Fitting a minibinder to the Marinomonas CI repressor

How does a protein grip a surface that water already serves well? Our site on the CI repressor from Marinomonas is rich in serine, threonine, asparagine and glutamine, with exposed backbone, a lysine and a tryptophan among them. Polar groups that a binder covers give up their water, and they generally need new partners in return.

The target, possibly a single domain of the repressor, is this: MSAIAKAVEVVGSQTGLAKILGVNQSHVWNWLHIHHRCPAKYIRLTALATKGEVSETELLIDHEIARQ

We start from this 92-residue minibinder: SLSLREALSIIAKKQDFVSEKAIRRVEENAEKFEKGEISAEELNDKVSETLEKDQKENGGGGSLEADRRLDKLLNSLNSTIMAYDKKKKANQ

Backbone model:
């Protein structure tokens, strides 16, 4: 499971995470299903939204996995 | 075979919390995509905006339950749009 998928699970919904980040739900859907990573711009805010249950480091690692 | 407009309409109409106005907007944007006026990604964006706005205007947003219900609908619509686009491109 990707770190972005864990983040959505911790927050409870794609819509909920999108509201916290100030983005459209479709952007979060793309991160989950197309890119399998959170964009670098949103990594810190996403980690904060999970209250640290998903770290910035874990979200950065998704980028290394997606490159393979 | 169903057009994308028809498929999205059927999915949205099954929900008891989606307004007729929001359904018409989804259908209009699906037609724009079918005409080549917007991309599949733009259609996903417009569908998400439409349904989030509809939830907000009808006073149903802001709870975890309401957000999860909306997620399920949006997941179905988003997946259907991308599957249709992928199939359309494969047939070119």
């Amino acid at each position: 499971m990707s770190a972005i998928a864990k983040a959505v699970e911790v927050v409870g919904s794609q819509t909920g995470l999108a509201k916290i980040l100030g983005v459209n739900q479709s952007h979060v859907w793309n991160w989950l299903h197309i890119h399998h990573r959170c964009p670098a711009k949103y990594i810190r805010l996403t980690a904060l939204a999970t209250k640290g249950e998903v770290s910035e480091t874990e979200l950065l690692i998704d980028h290394e996995i997606a490159r393979q | 075979s169903l057009s994308l407009r028809e498929a999205l309409s059927i999915i949205a109409k099954k929900q008891d919390f989606v307004s007729e106005k929001a359904i018409r907007r989804v259908e209009e944007n699906a037609e724009k995509f079918e005409k080549g006026e917007i991309s599949a990604e733009e259609l996903n964006d417009k569908v998400s905006e439409t349904l989030e706005k509809d939830q907000k205007e009808n006073g149903g947003g802001g709870s975890l339950e309401a957000d999860r219900r909306l997620d399920k609908l949006l997941n179905s619509l988003n997946s259907t749009i991308m599957a249709y686009d992928k199939k359309k491109k494969a047939n070119q």

The binder meets the target with its third and fourth helices. All structures here are computed, and each change in binding is a model's judgment of the interface rather than a measurement.

We begin with serine in place of the binder's Gly61, and predicted binding is unchanged. This loop position makes no lasting contact with the target as either residue. The starting sequence remains our working design.

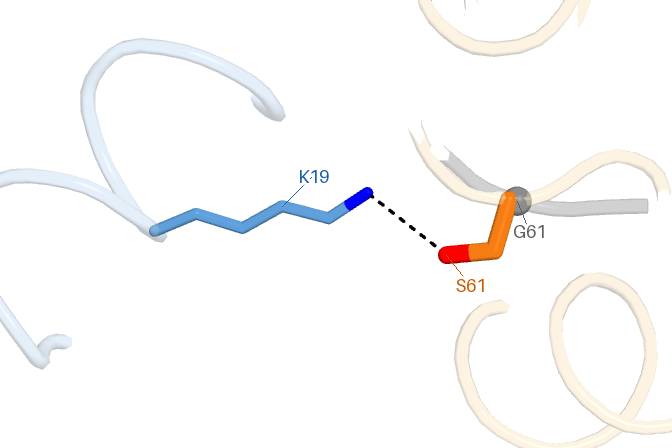
Serine in place of Gly61, with the old side chain in gray, the new one in orange and target Lys19 in blue. Dashes in these pictures mark polar contacts in a single prediction; the text counts only contacts that most of the models share.

Isoleucine in place of Lys88, in the binder's fourth helix, also leaves predicted affinity about where it was. Neither the charged side chain nor the greasy one engages the target, and we keep the lysine.

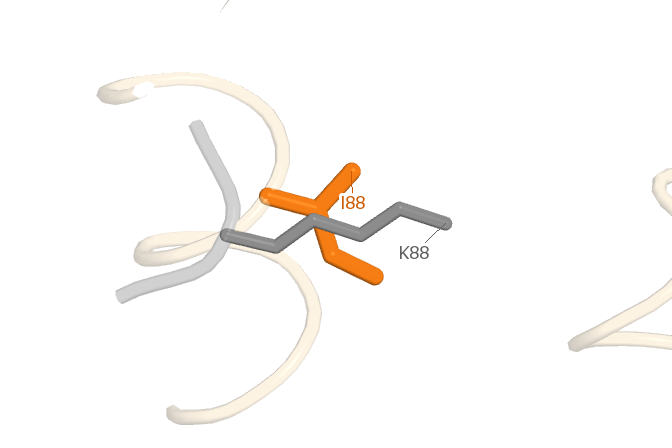
Isoleucine in place of Lys88, with no target residue near enough to draw.

Glutamine in place of Asp71, on the same helix, is predicted to weaken binding greatly. The aspartate lies against target Ser13 and Gln14, hydrogen-bonding to the backbone of Gln14 and Thr15 and to the Thr15 side chain. Those residues begin a helix, where free backbone NH groups typically welcome a carboxylate. Glutamine is longer and neutral, which may spoil the match, but its placement is too uncertain to tell us more.

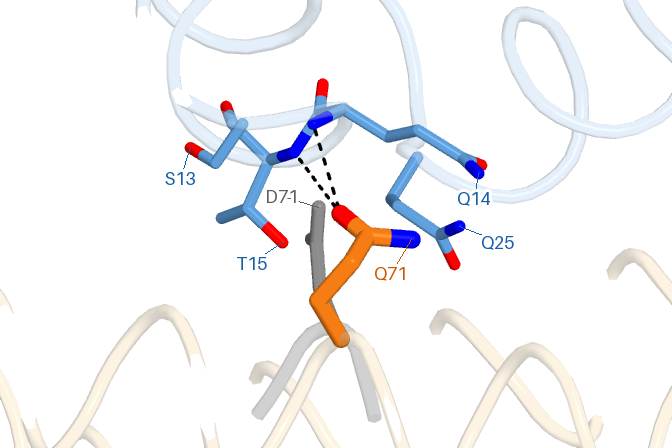
Glutamine in place of Asp71, with target Ser13, Gln14, Thr15 and Gln25.

With tryptophan in place of Leu64, also on the fourth helix, the mutant underperforms badly in silico. Leucine rests on target Gly12, whereas tryptophan only grazes it, and binder Asp67 loses its packing against target Thr15. A glycine lets a partner come very close, and the rigid indole may be too bulky for so close an approach.

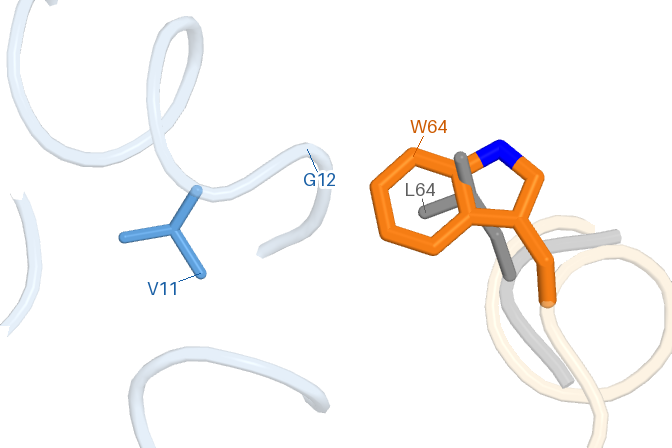
Tryptophan in place of Leu64, beside target Val11 and Gly12.

Glutamine in place of Glu52, on the binder's third helix, is expected to enhance affinity. The glutamate only skims target Thr15, Asn24 and Gln25. The glutamine settles against Gln25 and hydrogen-bonds to its backbone, although binder Ser48 gives up a bond to target Asn24. An amide can donate as well as accept hydrogen bonds and costs less to bury than a charge, which plausibly suits this neutral patch. This mutant becomes the working design.

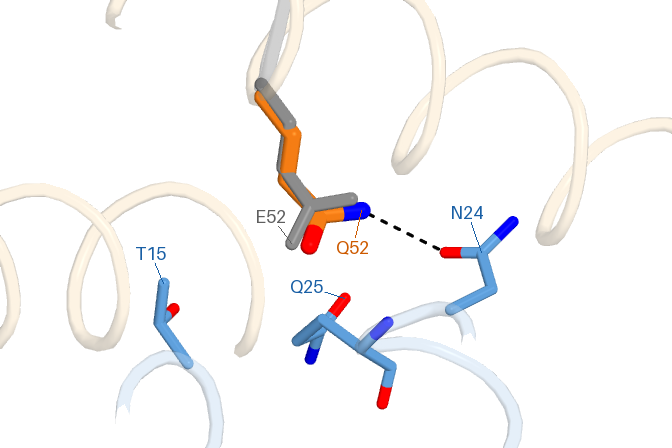
Glutamine in place of Glu52, with target Thr15, Asn24 and Gln25.

One turn back, tyrosine in place of Ser48 sharply reduces predicted binding. The serine hydrogen-bonds to target Gln25 and nestles against Ser26. Tyrosine lies on Asn24 and Gln25 without that bond. Binder Glu49 gains a hydrogen bond to target Asn24, but the backbone of binder Asp45 loses its own, and binder Gln52 lets go of Gln25. The ring seems to crowd its neighbors out of position.

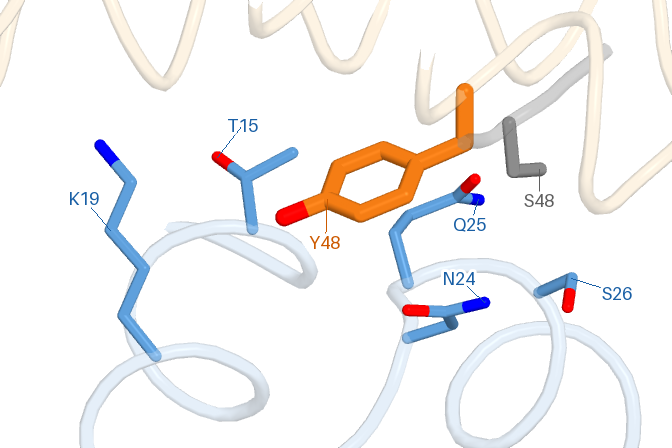
Tyrosine in place of Ser48, among target residues including Asn24, Gln25 and Ser26.

Threonine in place of Ser48 is likewise expected to reduce affinity greatly. It touches target Asn24, Gln25 and Ser26, yet its hydroxyl does not reproduce serine's bond to Gln25, and binder Asp45 and Gln52 suffer the same losses as with tyrosine. Apparently even an added methyl group is too much here, so serine stays.

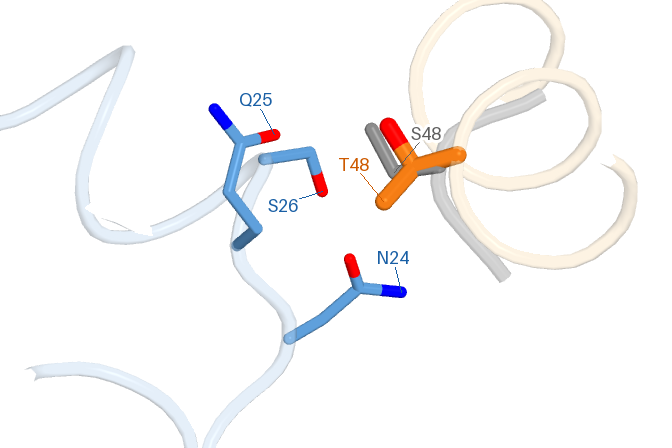
Threonine in place of Ser48, with target Asn24, Gln25 and Ser26.

The mutant with alanine in place of Met82, on the fourth helix, is predicted to bind more weakly. Methionine lies against target Trp29, which alanine hardly reaches. Binder Ser48 regains its bond to target Asn24, while binder Gln52 loses its packing on Gln25. The likely cost is leaving part of the indole uncovered.

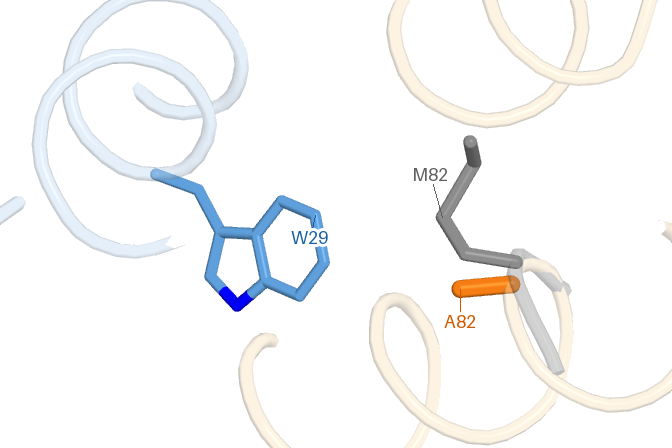
Alanine in place of Met82, beside target Trp29.

Tryptophan in place of Asp67, earlier in that helix, is predicted to weaken binding severely. The aspartate packs against target Thr15 and forms a salt bridge with Lys19. Tryptophan spreads over target Ser13, Gly16 and Lys19 but cannot pair with the charge. Contacts on the binder's third helix also shuffle, with Asp45 and Gln52 losing hydrogen bonds. New packing seems a poor exchange for the salt bridge and the original fit.

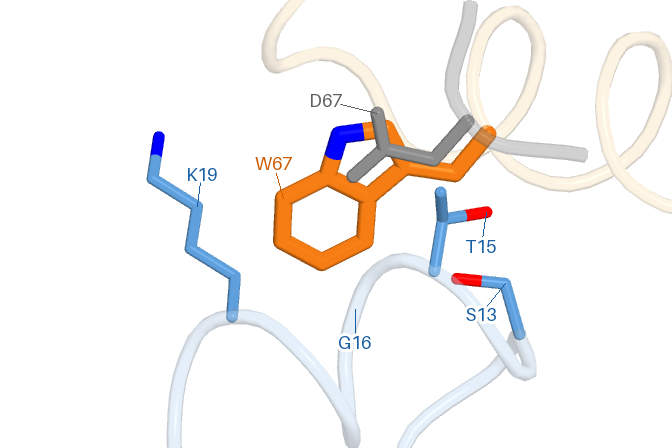
Tryptophan in place of Asp67, with target Ser13, Thr15, Gly16 and Lys19.

With methionine in place of Glu41, on the third helix, predicted binding is essentially unchanged. Either side chain merely brushes target Asn30, as befits a position on the rim. The bond from binder Ser48 to target Asn24 returns without evident benefit, and we leave this mutation behind.

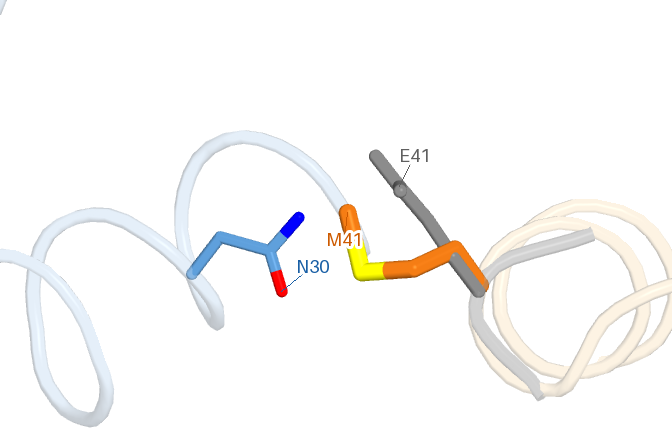
Methionine in place of Glu41, near target Asn30.

Tyrosine in place of Asn44, a turn further along, underperforms by a wide margin in silico. Asparagine sits just at the edge of target Ser26 and Trp29. Tyrosine does pack against Trp29, but target Gln25 loses its hydrogen bond with binder Asn78 and its packing with binder Gln52. Reaching the indole from here probably disturbs more than it adds.

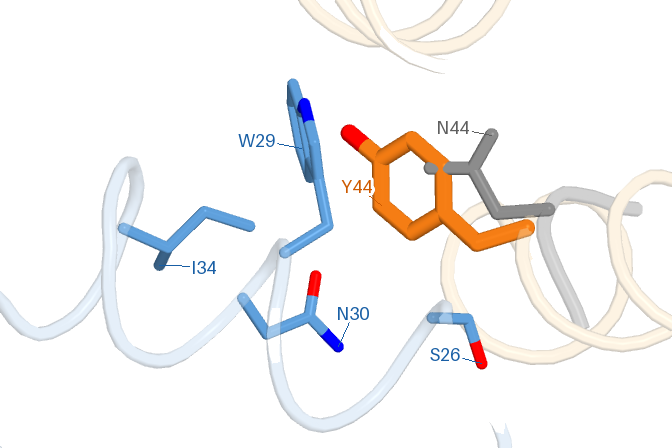
Tyrosine in place of Asn44, with target Ser26, Trp29, Asn30 and Ile34.

Phenylalanine in place of Asn78, on the fourth helix, is predicted to strengthen binding. Asparagine hydrogen-bonds to target Gln25 and touches Trp29. Phenylalanine forfeits the bond but lies against both Ser26 and Trp29, while binder Ser48 recovers its bond to target Asn24. From this position an aromatic ring can presumably cover the indole without crowding. We carry it into the working design alongside Gln52.

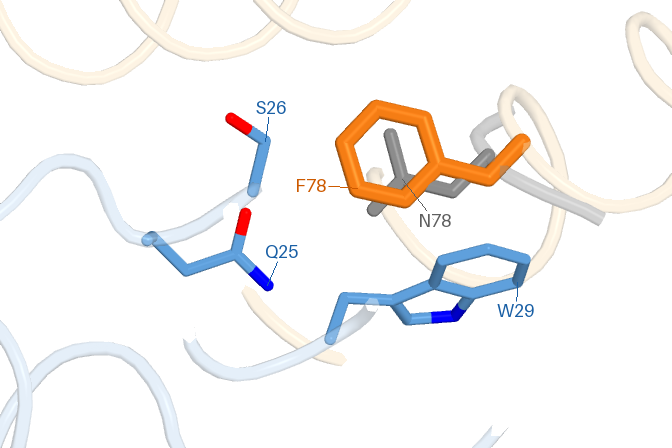
Phenylalanine in place of Asn78, with target Gln25, Ser26 and Trp29.

Arginine in place of Lys86, further along that helix, makes no appreciable difference to predicted binding. The charge is preserved, neither residue holds a contact with the target, and lysine stays.

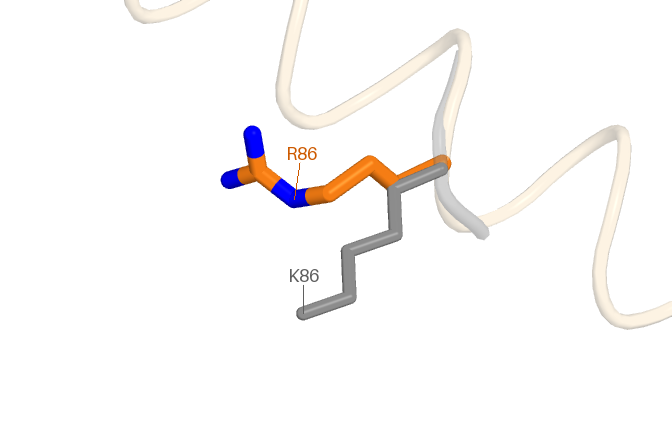
Arginine in place of Lys86, with no target residue in drawing range.

Glutamate in place of the binder's Asp71 is expected to reduce affinity steeply. It keeps the charge and the hydrogen bonds to target Gln14 and Thr15, but no longer packs against Ser13. Binder Asp45 and Ser48 lose bonds to the target's stretch from Asn24 to Ser26, while binder Glu41 picks up target Asn30, Ile34 and His35. The extra methylene appears to shift the binder on the surface. Since glutamine is similarly long, excess length could explain both results at this position.

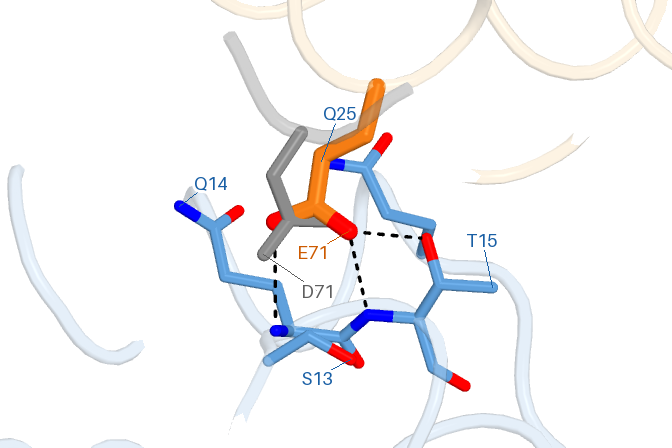
Glutamate in place of Asp71, with target Ser13, Gln14, Thr15 and Gln25.

Glutamine in place of Arg68, on the fourth helix, performs on a par with the working design in silico. Arginine's packing on target Gly12 goes, but glutamine still hydrogen-bonds to that residue's backbone. The positive charge therefore looks dispensable, though with no gain the arginine remains.

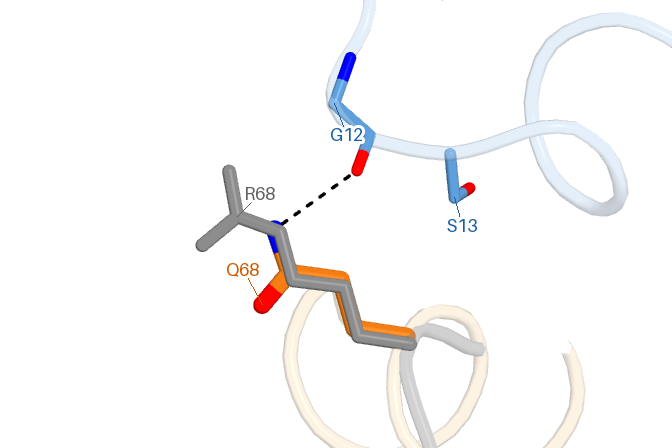
Glutamine in place of Arg68, beside target Gly12 and Ser13.

With glutamine in place of Asn58, on the third helix, the mutant is predicted to bind more tightly. Neither residue has a stable contact with the target. Elsewhere, binder Gln52 trades its bond to the target's Gln25 backbone for one to Thr15, binder Phe78 gains packing on Gln25, and binder Ser48 loses hold of Ser26. The effect may be indirect, and these contacts do not clearly explain it. We keep the mutation.

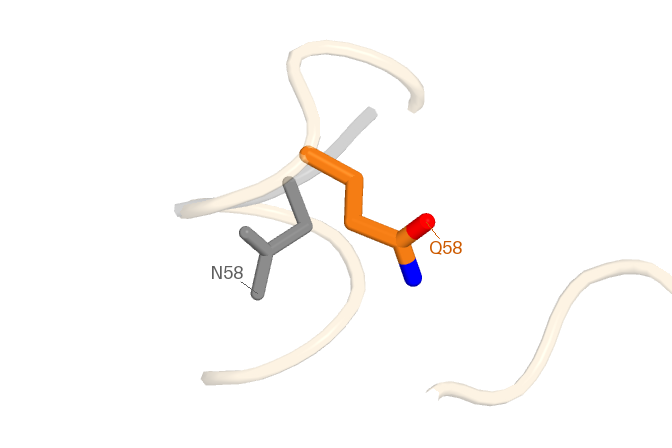
Glutamine in place of Asn58, with no target residue close enough to show.

Our best design thus carries Gln52, Gln58 and Phe78. Its interface is confidently modelled, and it is predicted to bind far more tightly than the starting design.

Here is its sequence: SLSLREALSIIAKKQDFVSEKAIRRVEENAEKFEKGEISAEELNDKVSETLQKDQKEQGGGGSLEADRRLDKLLNSLFSTIMAYDKKKKANQ

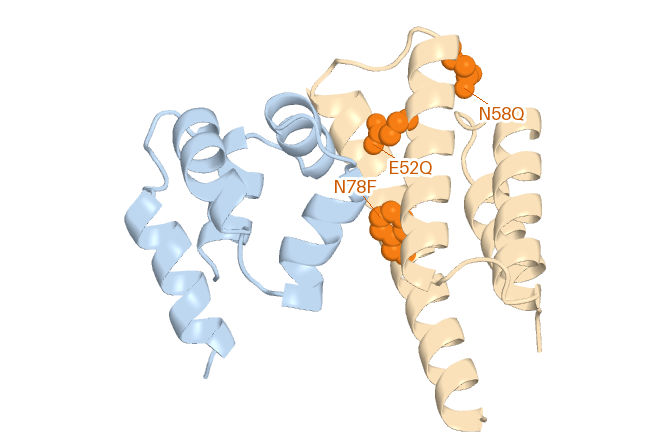
The whole final complex, with the target in pale blue, the binder in pale orange and the side chains that differ from the start as orange spheres.

So what does this target want? The predictions favor short, precisely placed side chains against its polar surface: aspartate at binder position 71 for the helix beginning at target Gln14, aspartate at 67 for target Lys19, and serine at 48 for target Asn24 and Gln25. At 52 they prefer a neutral amide to an acid. Binder Asp45, Leu74 and Asn75 also sit in the interface, though no mutant tests them directly.

Around target Trp29 the predictions favor nonpolar cover, from phenylalanine at binder position 78 and methionine at 82. Beside target Gly12, leucine suits 64, and a hydrogen-bond donor seems sufficient at 68. They argue against enlarging 48 or 71 by even one carbon, shrinking 82, or putting large rings at 44, 64 or 67. Positions away from the interface mostly make little predicted difference, with glutamine at 58 the unexplained exception.